Minibinder substitutions against bacterial dihydroneopterin aldolase

The target was dihydroneopterin aldolase, a bacterial enzyme of folate biosynthesis. Its binding site combined a short helix, parts of neighboring strands and adjoining loops. All structures and outcomes here were predicted by computer, and no binding was measured.

Target sequence: MRSEANKTFVTVRDFILPARIGIYESEHLAPQRICVSISMELDNFKVSHDRIEDTVSYEGIVMEIRRLADVHHELVETLAEHLAQYCLNDVRVSCVEVAIEKLDIFIEGIVGARVIRTASDLTV

Starting binder, 63 residues: DLKEEVARIYSEAFEEIEEEARARAIAAGGSGNPYSNAEGRRFAREQMQVLFRIFQLLIELLQ

Predicted complex (target, then binder):
């Protein structure tokens, strides 16, 4: 029972950039690298005319990632939530998954958050 | 203030690491993005983790 067999996803994968993120004093003083990955499920997508109007714009999403990275967030979960809400503003996006990882804060490993939201979860 | 000076030095080092990672990525056949191939990503990871840990320690000592 795999619903993904009939679905189209638009993705941003492993987008690395400096971001103002975290609760520690050092994190408030300077940016650190994060890795952003987004997967958007499209509602009712049809391959019919090969037009830019038929799909979600990667450029708009990348610009929003950069914008939000410059605004300080305490929690990666909050940043992920804001990106998910942005993606869901496009009515063609029925579900979005956003993962954000802090790459440099622990030598031993990578920490982060992953949120999954649907159009019915949107808060206005 | 000393914390602001440490943060400025950290940011300068961060930019230098990204520039070197970019140069290594280009030399290995990548684009002008420091993270465009494995060589740029590996170099940046090795340097940034150490840099950020030193930065955190210094801020904690100055608190």
């Amino acid at each position: 029972m795999r619903s993904e067999a009939n679905k189209t996803f638009v993705t941003v994968r492993d987008f690395i950039l400096p971001a103002r993120i975290g609760i520690y004093e050092s994190e408030h003083l300077a940016p650190q690298r994060i890795c952003v990955s987004i997967s958007m499920e499209l509602d009712n997508f049809k391959v019919s005319h090969d037009r830019i109007e038929d799909t979600v714009s990667y450029e708009g999403i990348v610009m929003e990632i950069r914008r939000l990275a410059d605004v300080h967030h305490e929690l990666v979960e909050t940043l992920a939530e804001h990106l998910a809400q942005y993606c869901l503003n496009d009515v063609r996006v029925s579900c979005v998954e956003v993962a954000i990882e802090k790459l440099d804060i622990f030598i031993e490993g990578i920490v982060g958050a992953r949120v999954i939201r649907t159009a019915s979860d949107l808060t206005v | 203030d000393l914390k602001e000076e440490v943060a400025r030095i950290y940011s300068e080092a961060f930019e230098e690491i990204e520039e070197e990672a970019r140069a290594r990525a280009i030399a290995a056949g990548g684009s002008g993005n420091p993270y465009s191939n494995a060589e740029g990503r590996r170099f940046a990871r090795e340097q940034m983790q150490v840099l950020f840990r030193i930065f955190q320690l210094l801020i904690e000592l100055l608190q």

The binder began with two helices against the site. On the first, K3 formed a salt bridge with target E25, A7 met L29, Y10 lay on A30 and hydrogen-bonded to the P31 backbone, and F14 covered P18 and R33. On the second, F52 sat against target Q32, D104 and I105, F55 against S26 and A30, and I59 against E25, S26 and L29. Each variant was made from, and compared with, the current lead, initially this design. All substitutions were in the binder.

Y35Q+M48H+R53Q was predicted to stabilize the complex and became the current lead. In the binder's loop, Q35 kept contact with target I16 but lost R33, while H48 rested on R33 as methionine had. Q53 traded arginine's packing on target I107 for hydrogen bonds to the D104 and I105 backbone, a natural role for an amide. The gain could not be assigned to any one substitution.

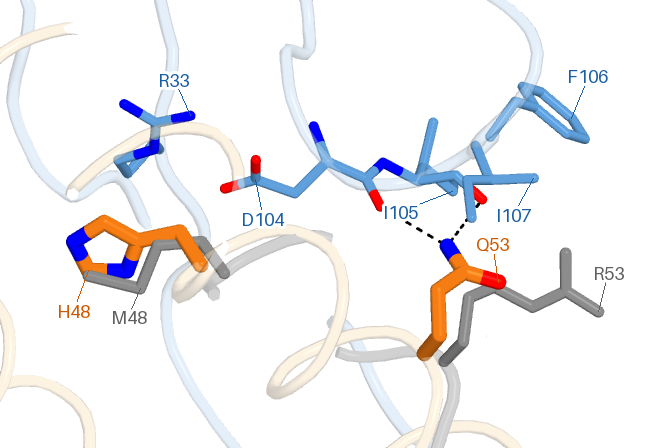
R53Q and M48H near target R33 and D104 to I107, with old side chains gray, new ones orange and target residues blue. In every panel, a dashed line is a polar contact in that particular model; the discussion ignores those that don't recur across predictions.

With F14D+R45D+F52V, predicted affinity fell sharply. D14 lost the ring's contacts with target P18 and R33, and the smaller V52 no longer reached Q32. D45 gained a salt bridge to R33, though binder R41 also came near that like charge. Removing two aromatic rings plausibly cost more than the charge pair returned.

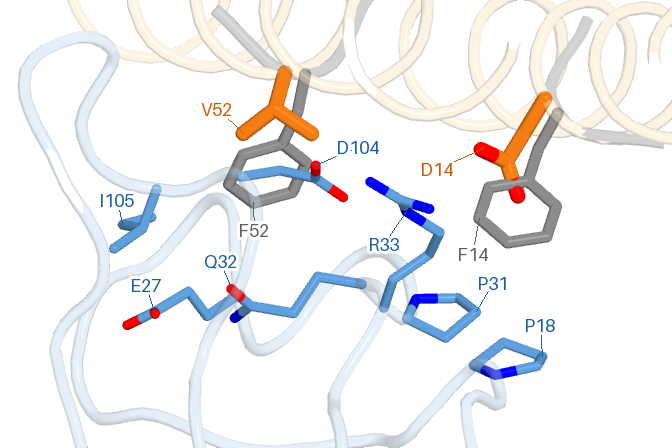
F52V and F14D with target P18, P31, Q32, R33, D104 and I105.

A7F+Q35V+Q56F was expected to reduce affinity greatly, and its placement on the target was uncertain. A7 had sat against target L29, and Q56 had grazed S26, D104 and I105. Phenylalanine may have been too bulky at either spot, but no reliable contacts were available to check this.

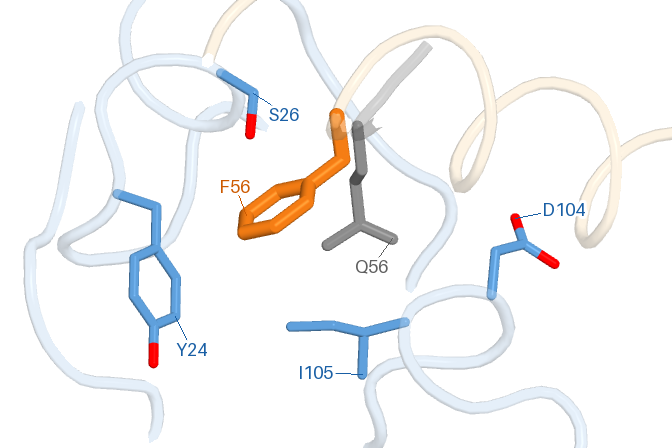
Q56F with target Y24, S26, D104 and I105.

Q53Y left predicted affinity about the same, and the current lead was kept. Tyrosine gave up the hydrogen bonds to the target's D104 and I105 backbone and leaned on I107 instead. Nonpolar contact apparently made up for them, so those bonds did not seem essential.

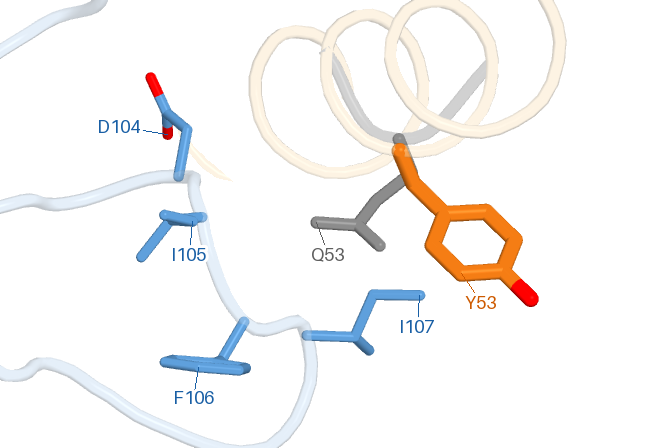
Q53Y beside the target loop from D104 to I107.

F55M+Q56D+Q63L was predicted to destabilize the complex severely. The flexible M55 retained target S26 but lost A30, which the flat ring had covered. At the binder's tail, L63 could not replace glutamine's hydrogen bond to target E25. D56 gained a hydrogen bond to S26, evidently too little to rescue the combination.

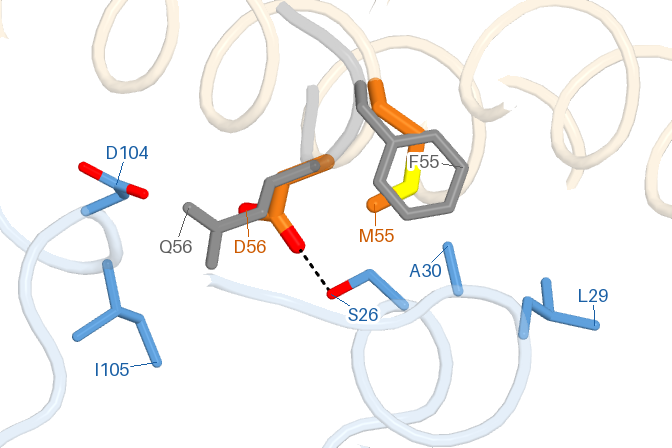
F55M and Q56D with target S26, L29, A30, D104 and I105.

Predicted affinity dropped steeply for S11Y+F52E+F55L, which could not be positioned with confidence. Both phenylalanines of the second helix's contact face were gone, and glutamate put a negative charge where F52 had met the acidic target D104. Lost packing and repulsion were possible causes, as was the added bulk at position 11, near target A30.

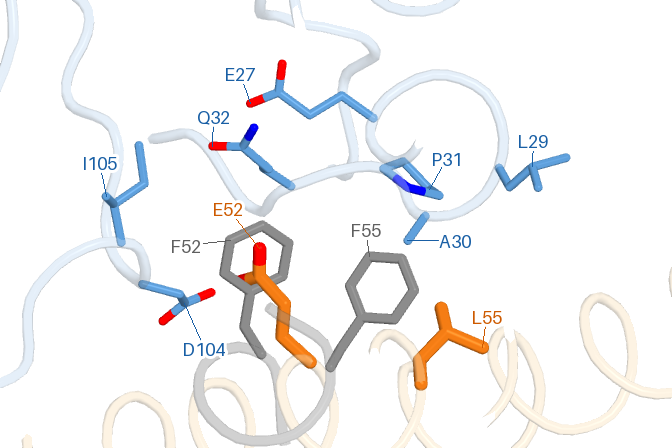
F52E and F55L with target E27, L29 to Q32, D104 and I105.

Q35Y+Q49R+F55Y made little difference to predicted affinity and was not adopted. Y35 hydrogen-bonded to target R33, and Y55 added a hydrogen bond to the S26 backbone while keeping the ring's packing. R49 lost glutamine's bond to the target L103 backbone and lay against D104 and I107. The gains and losses may have cancelled.

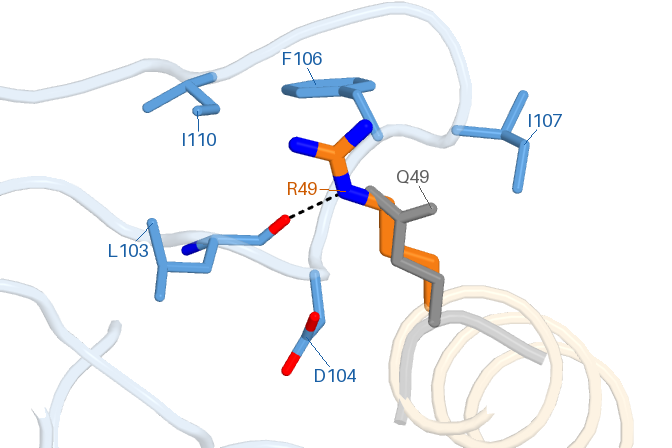
Q49R with target L103, D104, F106, I107 and I110.

For F52I+F55Y+Q63K, the expectation was a large reduction in affinity. I52 lost target I105, Y55 shifted from S26 toward P31, and K63 dropped the hydrogen bond to E25. Binder Q49 also lost its bond to L103, and I59 its contact with L29. Such scattered changes suggested that the second helix had settled differently, perhaps for want of the ring at position 52.

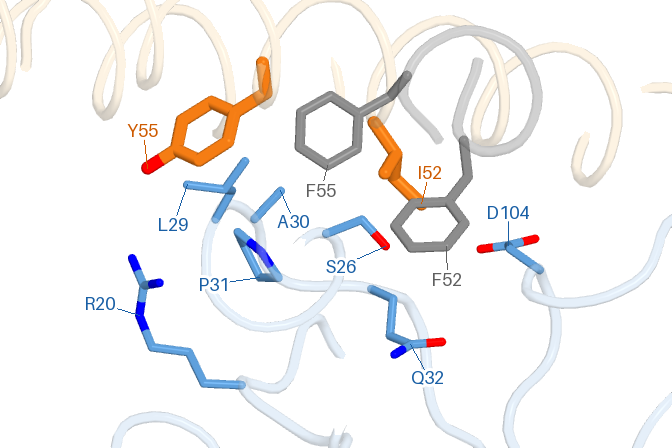
F52I and F55Y with target R20, S26, L29 to Q32 and D104.

R45D alone was expected to enhance affinity, and it was carried forward. Arginine on the second helix had only brushed target R33, which shares its positive charge, whereas aspartate formed a salt bridge with it. Complementary charge was the likely reason. The result also pointed to F14D, F52V or both as the source of the earlier loss in F14D+R45D+F52V.

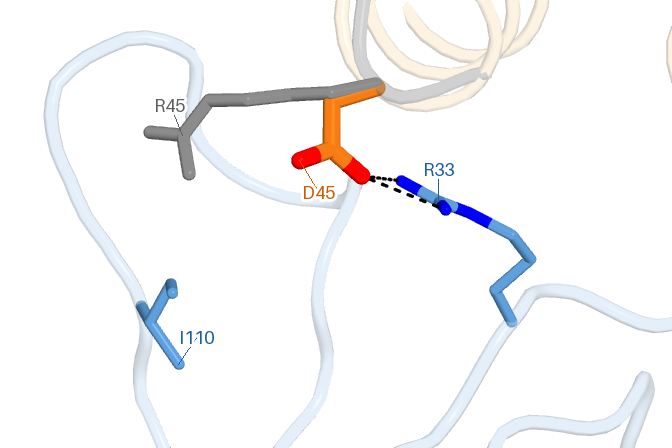
R45D with target R33 and I110.

Q35I+H48Y+Q53F was predicted to destabilize the complex. I35 lost steady contact with target I16, Y48 stayed on R33, and F53 exchanged the backbone hydrogen bonds for packing on I107. Tyrosine had made that same exchange without penalty, so positions 35 and 48 were the likelier causes, though neither was tested alone.

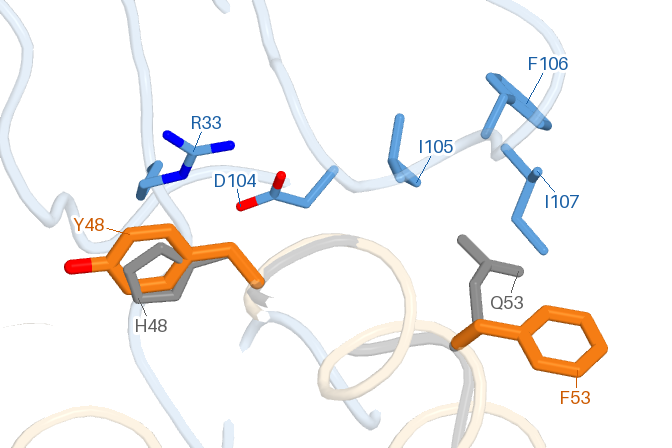
Q53F and H48Y with target R33 and D104 to I107.

K3Q+F14L+Q53Y brought a large fall in predicted affinity. Q3 replaced the salt bridge to target E25 with a neutral hydrogen bond and touched L29. L14 left P18 and R33 and only grazed P31, while Y53 this time found no steady partner. Weaker anchoring of the first helix was one plausible explanation.

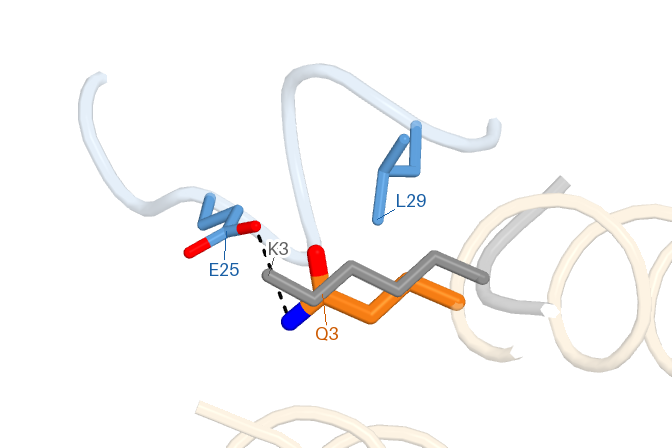
K3Q with target E25 and L29.

H48Y+Q56L+I59R was predicted to be strongly destabilizing, and no trustworthy binding arrangement emerged. I59 had fitted against target E25, S26 and L29. A long, charged arginine might suit that spot poorly despite the nearby glutamate, but its effect could not be separated from the other substitutions.

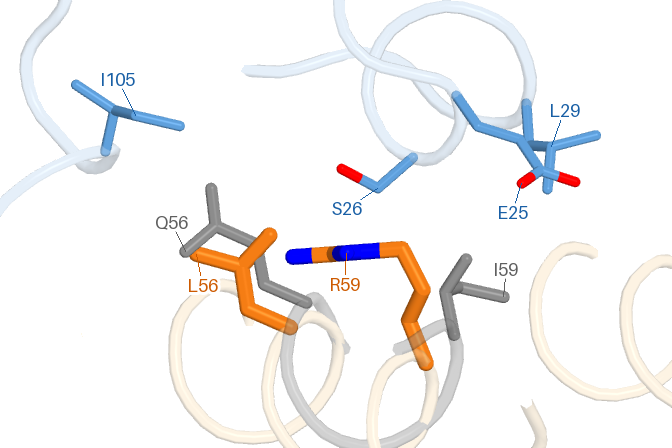
I59R and Q56L with target E25, S26, L29 and I105.

Affinity was expected to be much lower with A7L+H48Q+I59L. L7 reached target A30 as well as L29, and Q48 stayed on R33, but both L59 and binder K3 lost their packing on E25. Binder R41 gained contact with I16, and Q56 a hydrogen bond to S26. Extra bulk at position 7 may have pushed the binder off E25, although the contacts did not fully explain so large a loss.

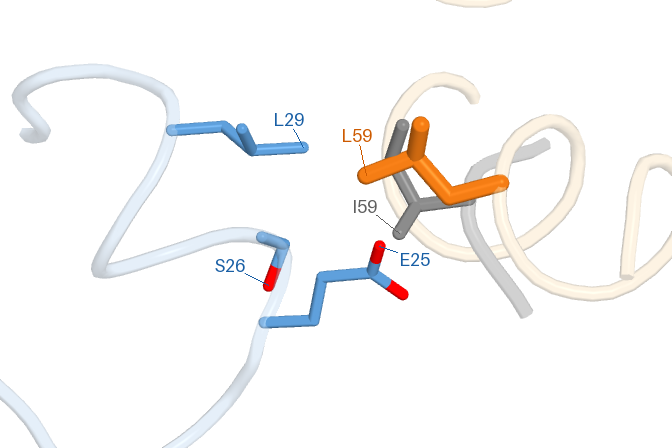
I59L with target E25, S26 and L29.

Under D45R+H48M+Q53R, which restored three starting residues, predicted affinity fell a long way. The salt bridge to target R33 disappeared, M48 lay on R33 and D104, and R53 returned from the loop backbone to I107. This agreed with the benefit of D45, while leaving the shares of positions 48 and 53 unresolved.

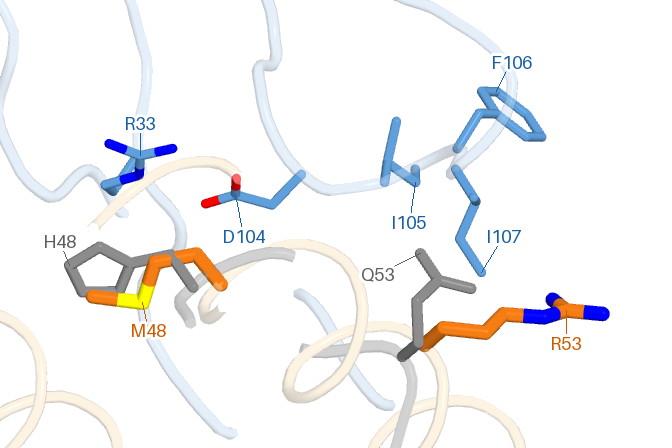
Q53R and H48M with target R33 and D104 to I107.

On its own, F55Y left the predicted stability of the complex essentially unchanged and was not kept. The ring still covered target S26 and A30, and its hydroxyl bonded to the S26 backbone. Binder I59 lost contact with L29, which may have offset the new bond.

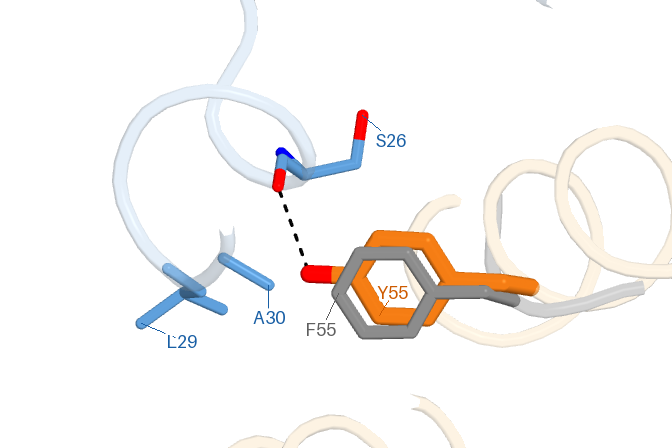
F55Y with target S26, L29 and A30.

Predicted affinity rose with S11R+Q35Y+Q49R, which became the current lead. Where serine had hardly reached target A30, the longer R11 hydrogen-bonded to the L29 backbone and lay along P31. Y35 kept I16 and bonded to R33, and binder R41 also met I16, while R49 only skimmed L103 and D104. Q35Y+Q49R had been neutral alongside F55Y on an earlier lead, which hinted at R11 as the main contributor without isolating it.

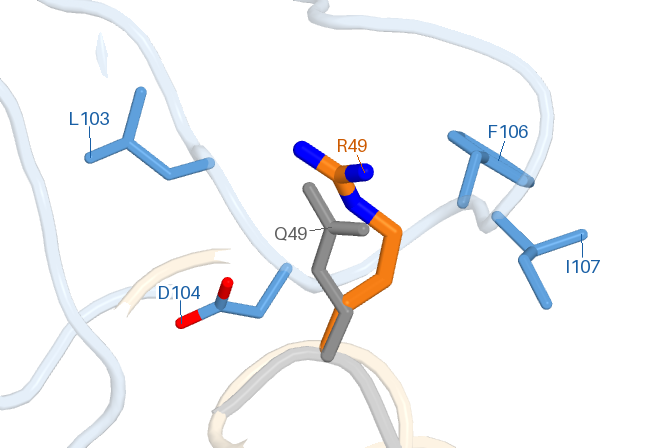
Q49R with target L103, D104, F106 and I107.

Y10L+F55H+I59H was expected to reduce affinity markedly. L10 lost both the packing on target A30 and the hydrogen bond to the P31 backbone. H55 kept phenylalanine's partners, but H59 lost L29, and binder K3 no longer packed on E25. Losing the tyrosine and placing polar rings on a partly nonpolar patch probably both mattered.

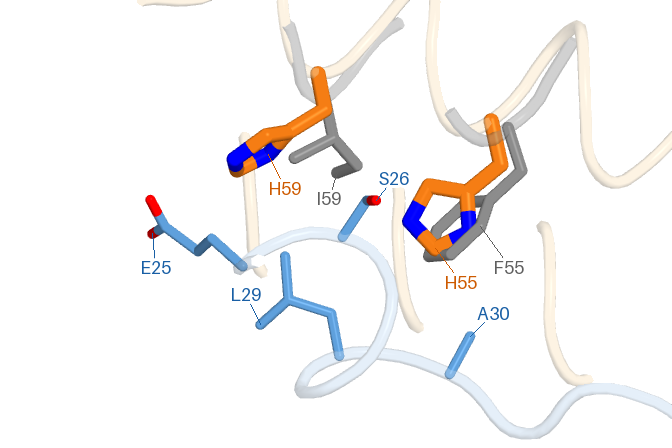
I59H and F55H with target E25, S26, L29 and A30.

The best design overall was the S11R+Q35Y+Q49R variant, with a confidently modelled interface and much higher predicted affinity than the start. Position 35 had returned to tyrosine, so the net change was S11R+R45D+M48H+Q49R+R53Q.

Final binder: DLKEEVARIYREAFEEIEEEARARAIAAGGSGNPYSNAEGRRFADEQHRVLFQIFQLLIELLQ

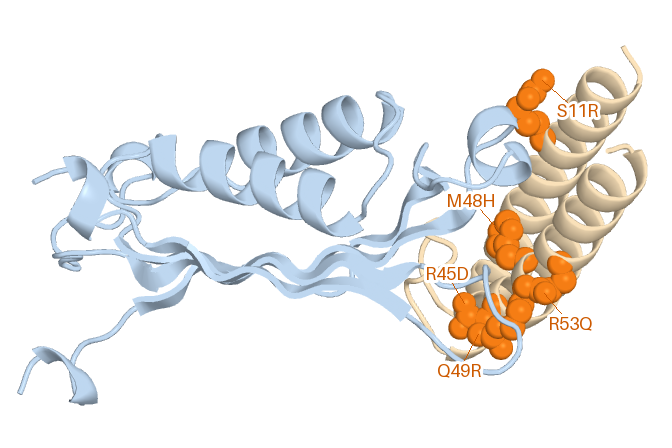
The final complex, with the target pale blue, the binder pale orange and side chains that differ from the start as orange spheres.

The predictions favored an acidic residue at binder position 45 opposite target R33, the only gain traced to a single substitution. They also favored aromatic side chains at Y10, F14, F52 and position 55, where phenylalanine and tyrosine did about equally well, together with a small A7 and a branched I59 against target L29. Around these, the preferred design had K3 and Q63 engaging target E25, R11 reaching the L29 backbone, and Y35 and H48 on R33. Position 53 accepted glutamine or tyrosine, and position 49 contributed little contact in the end.

The predictions disfavored a positive charge at position 45 and combinations that removed the aromatic rings, enlarged A7, or replaced I59, Q56 or Q63. Apart from the charge at position 45, these cautions rested on grouped substitutions and were less certain for any one residue. An added hydrogen bond did not by itself ensure higher predicted affinity, especially where existing packing was lost.